The binder covers a mixed surface on a bacterial DUF2493 domain-containing protein. Helices of the target present methionine and phenylalanine side chains, while the adjoining loops offer aromatic rings, prolines, polar groups and exposed backbone. The starting design, a 64-residue minibinder, meets this surface with its second and third helices and its C-terminal residue.

Target sequence: MILNFDSREYLKGNIKPYKVGIFGSRTLKDERIKMIILEKIKELNATMIITCQEPQGVSEVAQRVCKDYGYPLQLHFLNMQYLRGAFEQRSKEIISEADYFIIIHDGESKGTANEKKLVEKSGKPFHYEIVEPTKYDRSVGFNIQDDWDFKFDTPDWGMD

Starting binder sequence: PDDLTPEEIDAILAEPPDVQIAVLLRLNREARADPGSPAGERAERRFMQLDDALVIQWARLFGY

Folding the sequences together gives this model.
Amino acid sequence: MILNFDSREYLKGNIKPYKVGIFGSRTLKDERIKMIILEKIKELNATMIITCQEPQGVSEVAQRVCKDYGYPLQLHFLNMQYLRGAFEQRSKEIISEADYFIIIHDGESKGTANEKKLVEKSGKPFHYEIVEPTKYDRSVGFNIQDDWDFKFDTPDWGMD
Amino acid sequence: PDDLTPEEIDAILAEPPDVQIAVLLRLNREARADPGSPAGERAERRFMQLDDALVIQWARLFGY
């Protein structure tokens, strides 16, 4: 495994790989979310973060944390060929690969509730936290012109 | 220009899912055919724009 950030001083003492999966609501995107993620992945001595490629919400904040603080990042894209099942399939991919999960829920989103259920079913350890959205979070759509700096190859869907 | 315009994105969002998937597959194929080239990078950027928009639309549509 090639770690783009293995020269980071913080990671020097980390002997065992520990992959942390991150799920959460699309409504949650502020500094509180960043601080929860950053503090928890430091506590866990995470060596890699695994999350969804999404343009807003907890997953987008996790991507920015990895970029800003030098954590290796693995992104899972939605494979739209699964149609309605695509979201659950993406969640199952992440659950199979990660050792621990951080789940930050607005208390209402059905997708994050389903991801929590899937993580529970897996038997793997997790941190679950409910955070109420701010007035801004609840009223805002997504920002289509968000940062593209985290460039990864497009997904391999095994198709032609 | 390299990027899809908002109007082009909206046009694809108005299409049925099978058309949306076909556009994503074409862009993915173009991006992988010549990675690192100007054409491959343009296709990758367009794929990412459309994928982001479609993820949000599909989440709303399917209640996820």

All structures here are predicted, and every verdict on binding is computed from their interfaces rather than measured. Each step edits the binder and is compared with the incumbent, the best design up to that point.

## Step 1: Ile21

The edit p.Ile21Leu alters a residue in the binder's second helix that rests against the target's Met80 and Gln81. Predicted affinity is lower, and the starting design stays in place. The variant cannot be positioned reliably on the target. Since the two side chains are isomers, shape probably matters here beyond hydrophobicity alone.

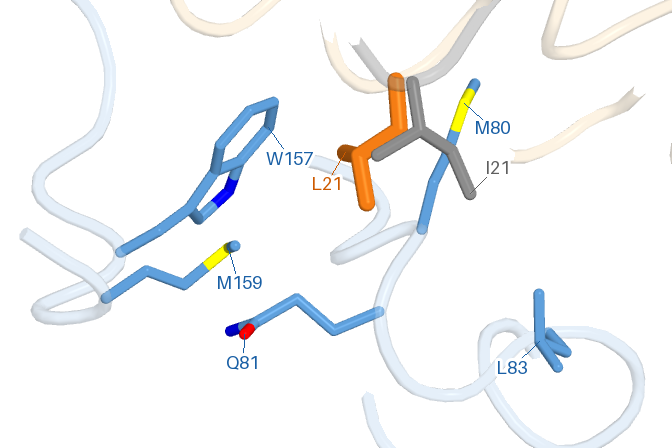
The edit p.Ile21Leu near the target's Met80 and Gln81, with the old side chain gray, the new one orange and target residues blue. These views use one predicted model apiece and draw its polar contacts as dashes; the text goes by what most predictions agree on, which may be fewer bonds.

## Step 2: Asn28 and Ile56

This step combines p.Asn28Met and p.Ile56Arg. Asn28 hydrogen-bonds to the target's Thr154 and Pro155 backbone, while Ile56, in the third helix, lies against its Pro55 and Gln56. The pair is predicted to weaken binding greatly, and no dependable pose emerges. Methionine cannot reproduce the amide's hydrogen bonds, and arginine brings charge to a nonpolar contact; either could be responsible.

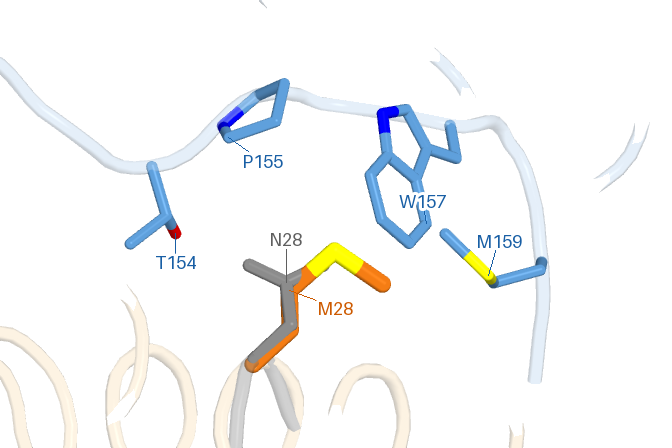
The edit p.Asn28Met, with the variant laid onto the earlier pose, near the target's Thr154 and Pro155.

## Step 3: Asp52

In the third helix, p.Asp52Asn neutralizes a residue that hydrogen-bonds to the target's Gln53 and touches its Pro55. Predicted affinity is higher, and the variant becomes the incumbent. Asn52 keeps both contacts and also reaches the target's Phe142. A neutral amide may be easier to bury than a carboxylate, particularly near the target's acidic Glu54.

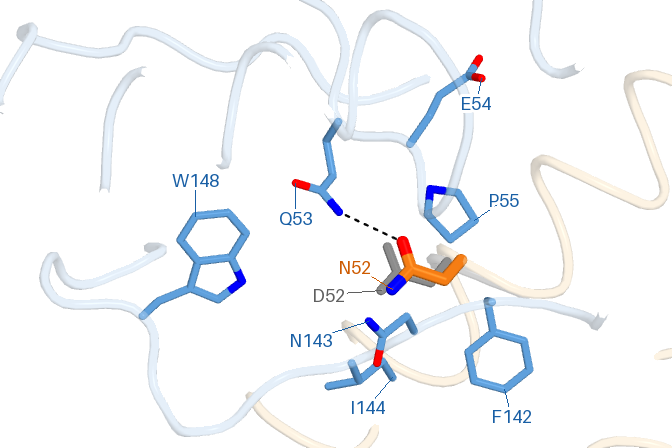
The edit p.Asp52Asn beside the target's Gln53, Glu54, Pro55 and Phe142.

## Step 4: Tyr64

The edit p.Tyr64Ser shortens the C-terminal residue, which covers the target's Phe87 and Gly111 and hydrogen-bonds through its backbone to the target's Arg26. Predicted affinity is much lower, and the binder's placement becomes uncertain. Serine could still offer the backbone bond, so the likelier cause is the loss of a side chain long enough to cover this patch.

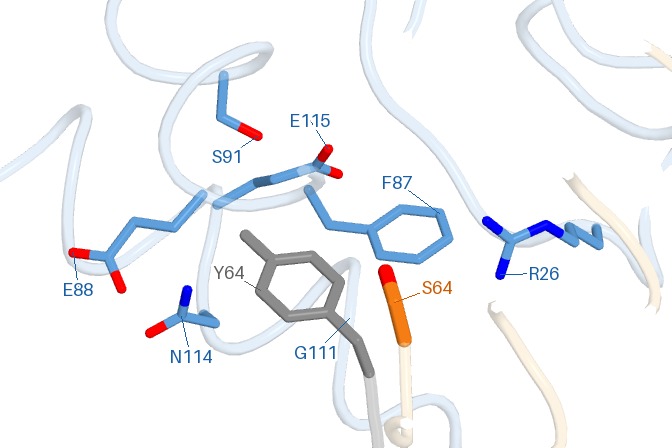
The edit p.Tyr64Ser among the target's Arg26, Phe87 and Gly111.

## Step 5: Gln49

Gln49, in the third helix, only grazes the target's Phe142 before the edit p.Gln49Leu. Predicted affinity is essentially unchanged, and the incumbent stays. Leucine settles against the target's Ile144, but this apparently peripheral hydrophobic contact seems to add little.

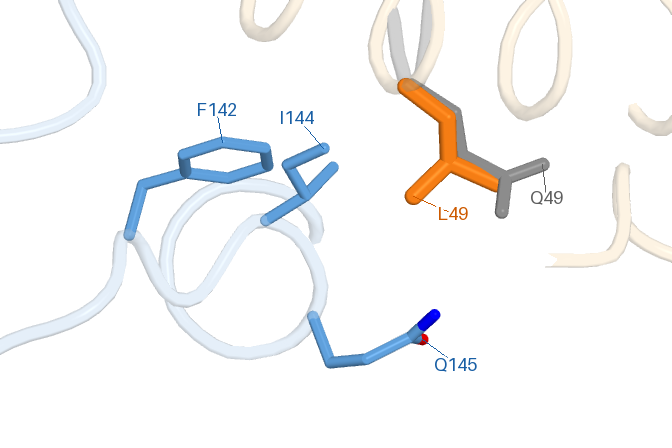
The edit p.Gln49Leu near the target's Phe142 and Ile144.

## Step 6: Arg45 and Phe47

The edits p.Arg45His and p.Phe47His both fall in the third helix. Arg45 has no consistent partner, whereas Phe47 nestles among the target's Phe77, Thr154, Pro155 and Trp157. Together they are predicted to weaken binding. Neither histidine holds a stable contact, the binder shifts, and the hydrogen bond from its Asn28 to the target's Thr154 disappears. A smaller, more polar ring at 47 is the likelier cause, although it is not tested alone.

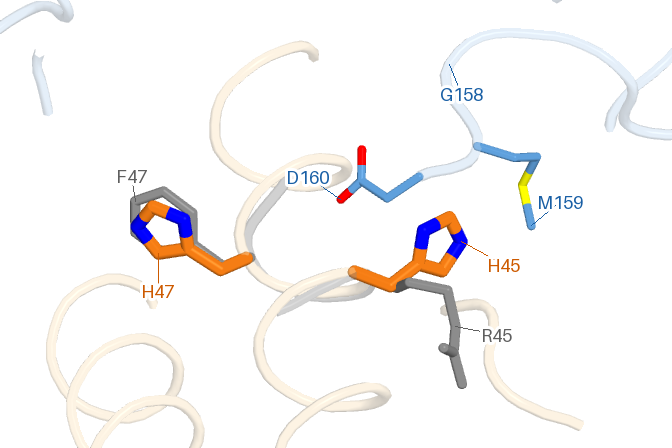
The edits p.Phe47His and p.Arg45His, with the old binder laid onto the new pose, near the target's Gly158, Met159 and Asp160.

## Step 7: Val55 and Ala59

Here p.Val55Thr accompanies p.Ala59Glu, one helical turn away. Val55 contacts the target's Glu54 and Leu78, and Ala59 faces its Phe87. Predicted affinity falls sharply, leaving no trustworthy model of the complex. Both edits put polar groups into nonpolar packing, which plausibly costs more in lost hydration than it returns, but their shares cannot be separated.

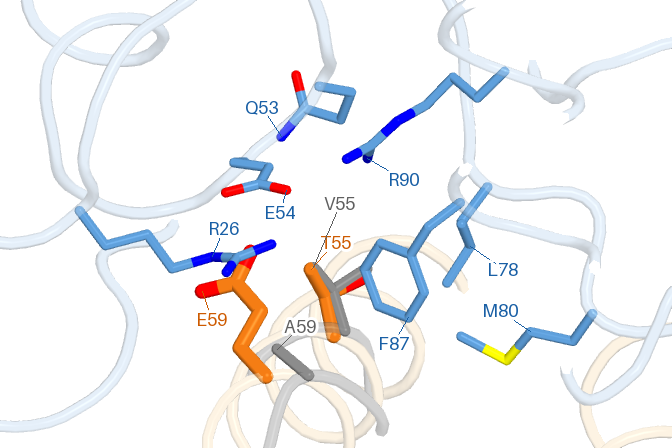
The edits p.Val55Thr and p.Ala59Glu, laid onto the earlier pose, near the target's Glu54, Leu78 and Phe87.

## Step 8: Leu54 and Phe62

The edits p.Leu54Arg and p.Phe62Tyr change the binder's leucine against the target's Met80 and its phenylalanine against the target's Leu83, Arg84 and Phe87. The combination is predicted to weaken binding severely, and the pose is unresolved. A charge beside Met80 is the more drastic change, though tyrosine's hydroxyl may also be poorly accommodated.

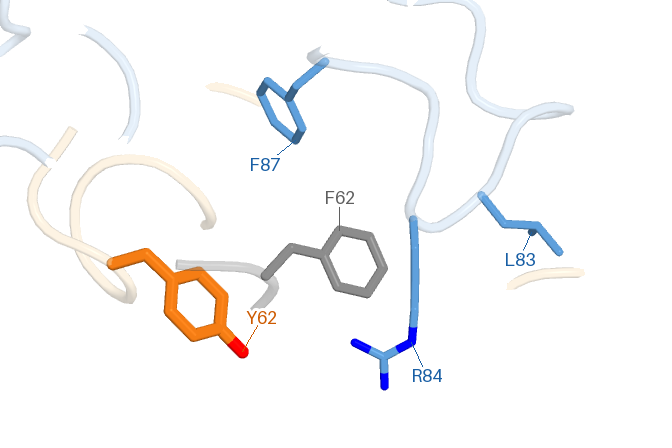
The edit p.Phe62Tyr, laid onto the earlier pose, beside the target's Leu83, Arg84 and Phe87.

## Step 9: Leu25 and Phe62

With p.Leu25Met and p.Phe62Met, methionine replaces both Leu25, which touches the target's Gln81 and Trp157, and Phe62, which touches its Leu83, Arg84 and Phe87. Predicted affinity is far lower. Met25 keeps its partners and adds the target's Met159, while Met62 loses Leu83. Flexible chains may pack less firmly than the originals, but these modest contact changes do not fully explain so large a drop.

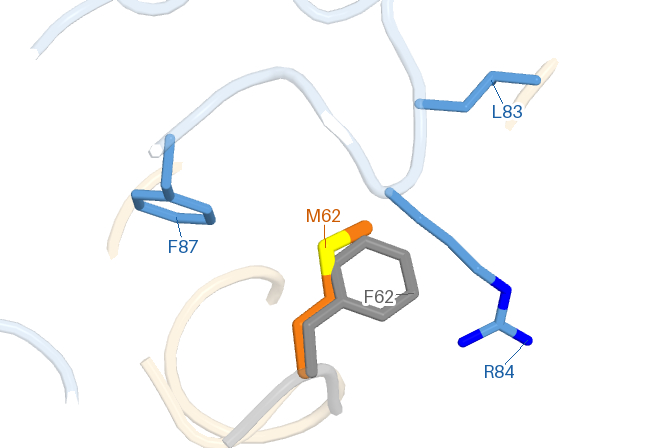
The edit p.Phe62Met beside the target's Leu83, Arg84 and Phe87.

## Step 10: Trp58

The edit p.Trp58Gly removes a third-helix side chain that spans the target's Met80, Leu83 and Phe87. This is predicted to weaken binding greatly, and the variant finds no reliable placement. Losing the indole probably leaves a hydrophobic gap, and glycine may also loosen the helix.

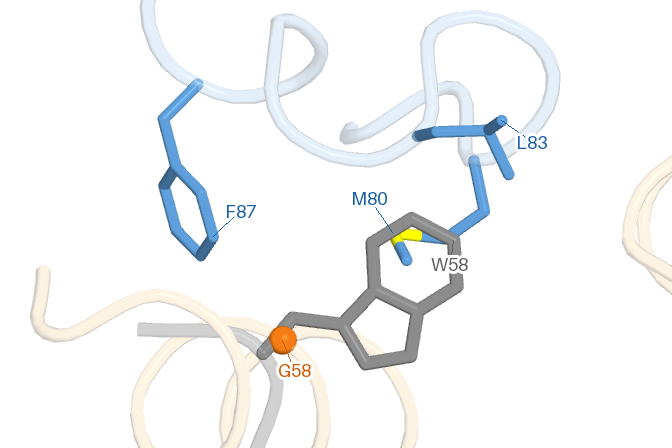
The edit p.Trp58Gly facing the target's Met80, Leu83 and Phe87.

## Step 11: Arg60 and Tyr64

This step pairs p.Arg60Glu with p.Tyr64Arg. Arg60 makes no lasting target contact; Tyr64 covers the target's Phe87 and Gly111 and bonds through its backbone to Arg26. The pair is predicted to strengthen binding, and both edits carry forward. Arg64 preserves those contacts, while Glu60 remains unengaged. Set beside serine, arginine suggests that position 64 needs reach more than an aromatic ring. The contacts do not explain the gain, which cannot be assigned to either edit.

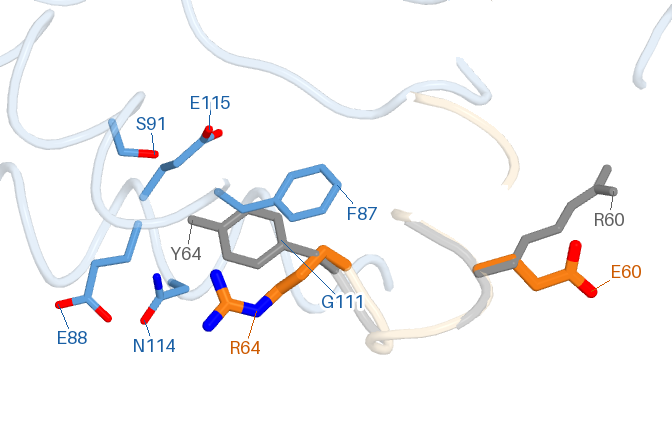
The edits p.Tyr64Arg and p.Arg60Glu, with the target's Phe87, Glu88, Gly111 and Glu115.

## Step 12: Ala53 and Trp58

The edits are p.Ala53Arg, where alanine brushes the target's Phe142, and p.Trp58Tyr, where tryptophan spans its Met80, Leu83 and Phe87. Predicted affinity is lower. Arg53 finds no regular partner, and Tyr58 retains Met80 and Phe87 but misses Leu83. The smaller ring probably fills the site incompletely, though the arginine may contribute to the loss.

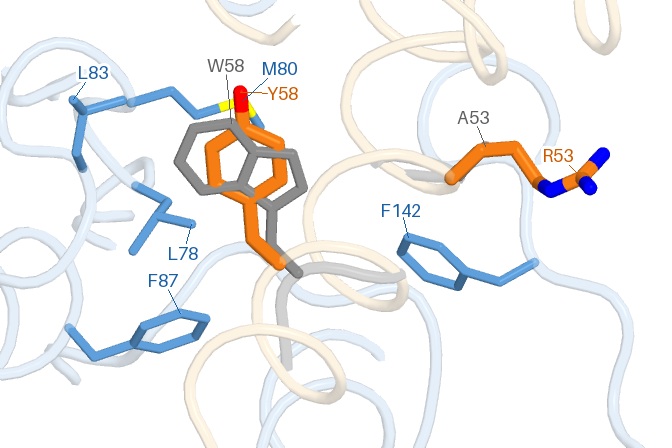
The edits p.Trp58Tyr and p.Ala53Arg, with the target's Met80, Leu83, Phe87 and Phe142.

## Step 13: Glu44 and Asp51

The edits p.Glu44His and p.Asp51Asn replace acidic residues in the third helix. Glu44 skims the target's Lys151, Phe152 and Thr154, and Asp51 lies against its Phe77. Predicted affinity is higher, making this variant the incumbent. His44 rests on Lys151 and Thr154 and hydrogen-bonds to the Phe152 backbone, while Asn51 hydrogen-bonds to the target's Gln53. Elsewhere, some packing is exchanged, including the loss of the contact between the binder's Asn52 and the target's Phe142. The new bonds, or less negative charge near acidic target loops, could explain the joint gain.

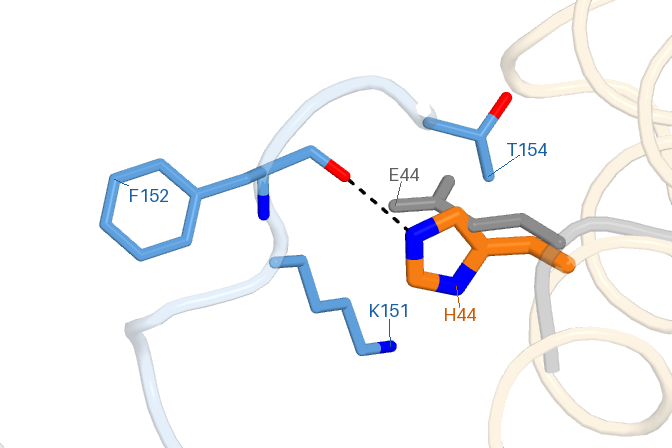
The edit p.Glu44His beside the target's Lys151, Phe152 and Thr154.

## Step 14: Phe47 and Ala59

Here p.Phe47Trp enlarges the ring among the target's Phe77, Thr154, Pro155 and Trp157, and p.Ala59Glu replaces the alanine facing its Phe87. Predicted affinity is much lower. Trp47 keeps the same partners, although neighboring contacts rearrange. Glu59 still touches Phe87 and forms a salt bridge with the target's Arg26, but it also approaches the target's like-charged Glu54. Both variants carrying Glu59 fare very poorly, which implicates this charge without excluding crowding by the tryptophan.

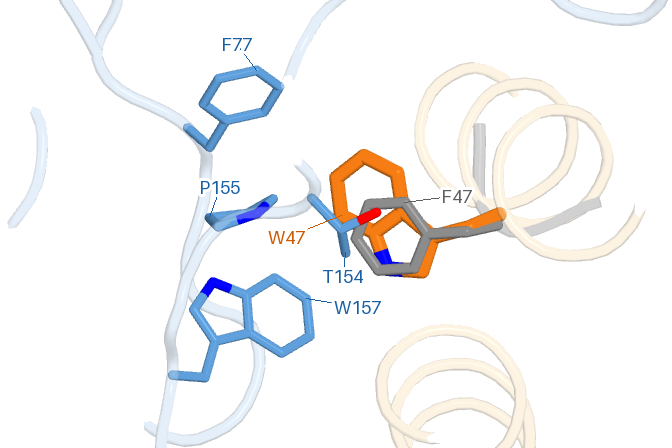
The edit p.Phe47Trp among the target's Phe77, Thr154, Pro155 and Trp157.

## Step 15: Met48 and Gly63

The edit p.Met48Lys changes a residue lying against the target's Gln53 and Phe77, and p.Gly63Ser changes a loop residue in faint contact with its Lys110 and Gly111. They are predicted to weaken binding. Ser63 behaves much like glycine, but Lys48 leaves its partners and only grazes the target's Asp146. The binder's Glu41 and His44 also lose hold of the target's Lys151. Lost nonpolar packing at 48 seems the more likely cause.

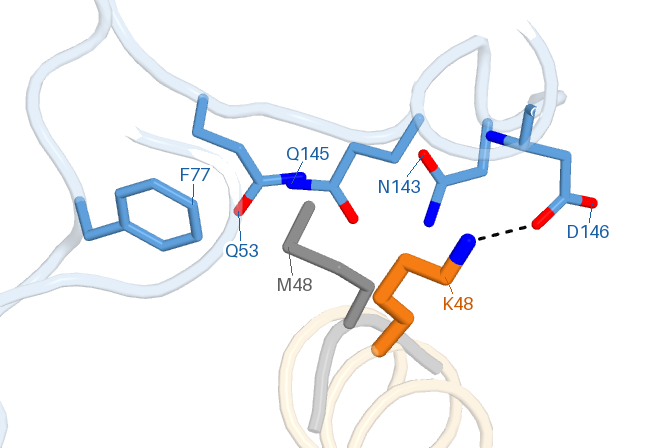
The edit p.Met48Lys near the target's Gln53, Phe77 and Asp146.

## Step 16: Glu41

In the third helix, p.Glu41Ile replaces a glutamate that forms a salt bridge with the target's Lys151. Predicted affinity stays about level, and the incumbent is retained. Isoleucine makes no persistent contact, so the bridge appears dispensable, perhaps because water competes well for exposed charges.

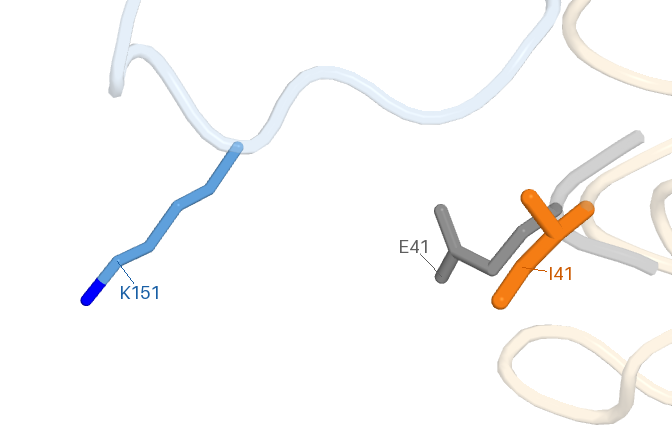
The edit p.Glu41Ile near the target's Lys151.

## Step 17: Ala31 and Asn52

The edits p.Ala31His and p.Asn52Ser affect an alanine that brushes the target's Thr154 and an asparagine that bonds to its Gln53 and touches Pro55. Predicted affinity is lower. His31 remains marginal; Ser52 touches Pro55 and the target's Phe142 but lacks the Gln53 bond, and the binder's Phe62 slips off the target's Phe87. Serine may be too short to reach Gln53, although this edit is not isolated.

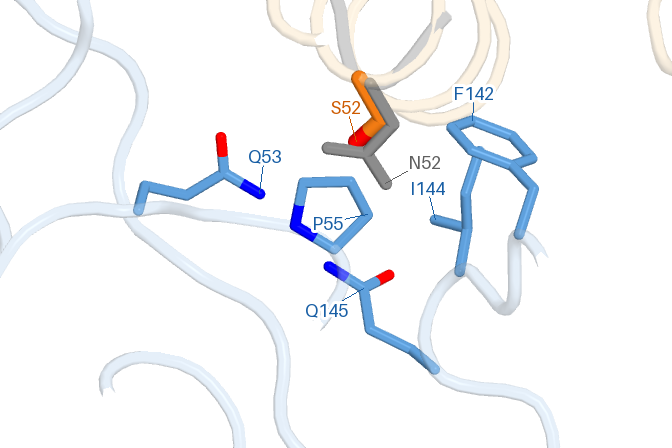
The edit p.Asn52Ser near the target's Gln53, Pro55 and Phe142.

## Step 18: Arg32

The edit p.Arg32Phe replaces a second-helix residue that hydrogen-bonds to the target's Thr154 backbone, lies along Pro155 and forms a salt bridge with Asp156. It is predicted to weaken binding substantially. Phenylalanine gives up all these interactions and touches the target's Met159 instead. This loop appears to need a positively charged hydrogen-bond donor, for which hydrophobic contact is a poor substitute.

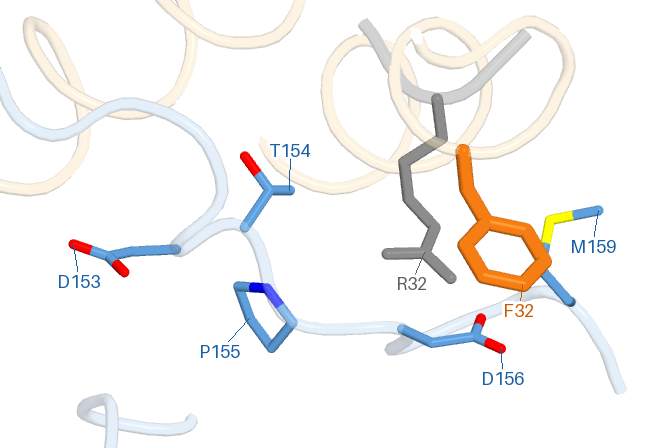
The edit p.Arg32Phe near the target's Thr154, Pro155, Asp156 and Met159.

## Step 19: Leu25 and Trp58

This step joins p.Leu25Arg, at a leucine touching the target's Gln81 and Met159, with p.Trp58Ala, at the tryptophan spanning its Met80, Leu83 and Phe87. Predicted affinity drops steeply. The binder shifts, Arg25 meets the target's Trp157, and Ala58 loses Leu83. The binder's Ile21 and Leu24 also leave Met80, and its Arg32 loses the bond to Thr154. Lost bulk at 58 fits the glycine and tyrosine results, though Arg25 may share responsibility.

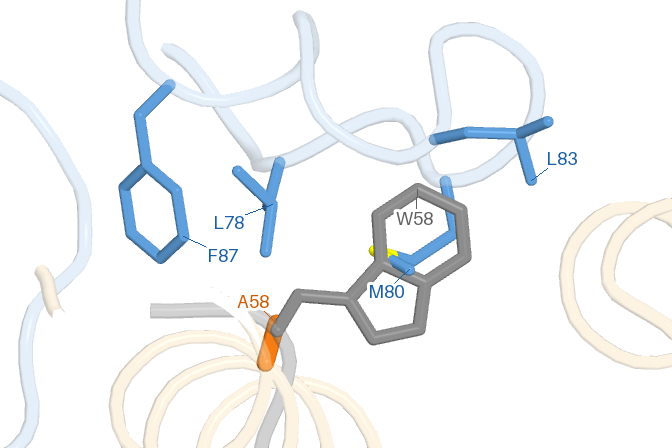
The edit p.Trp58Ala facing the target's Met80, Leu83 and Phe87.

## What the target wants from a binder

The best design is the incumbent from step 13, carrying p.Glu44His, p.Asp51Asn, p.Asp52Asn, p.Arg60Glu and p.Tyr64Arg. Its interface is modelled with confidence, and its predicted affinity is far higher than that of the starting design.

Final binder sequence: PDDLTPEEIDAILAEPPDVQIAVLLRLNREARADPGSPAGERAHRRFMQLNNALVIQWAELFGR

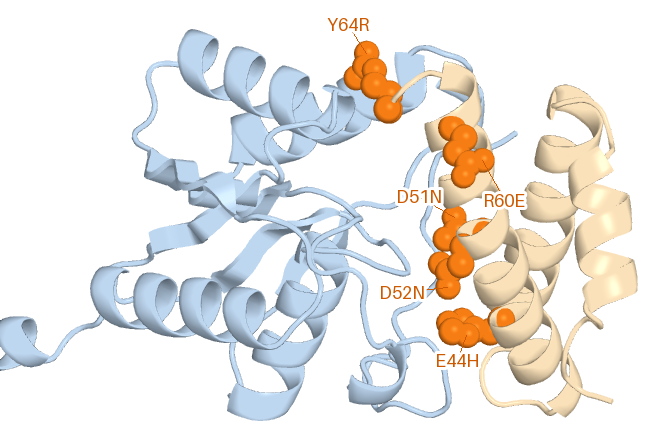
The final complex, with the target pale blue, the binder pale orange and side chains that differ from the start as orange spheres.

The predictions favor closely fitted hydrophobic side chains over the target's Met80, Leu83 and Phe87, notably the binder's Trp58 and Ile21, and a long residue at binder position 64. Evidence from paired edits also supports keeping the binder's Leu25, Leu54, Val55, Ile56 and Phe62, a small residue at 59, and Phe47 and Met48 against the target's Phe77.

On the target's loops, they favor specific polar partners: the binder's Arg32 for the target's Thr154 backbone and Asp156, and a neutral amide at binder position 52 for the target's Gln53. The binder's Asn28, His44 and Asn51 fit this pattern, though none is tested alone. Binder positions 41 and 49 appear tolerant.

The predictions disfavor shrinking the binder's residues 58 or 64, replacing its Arg32 with a hydrophobic ring, and introducing charge into nonpolar packing, including glutamate at binder position 59 near the target's Glu54.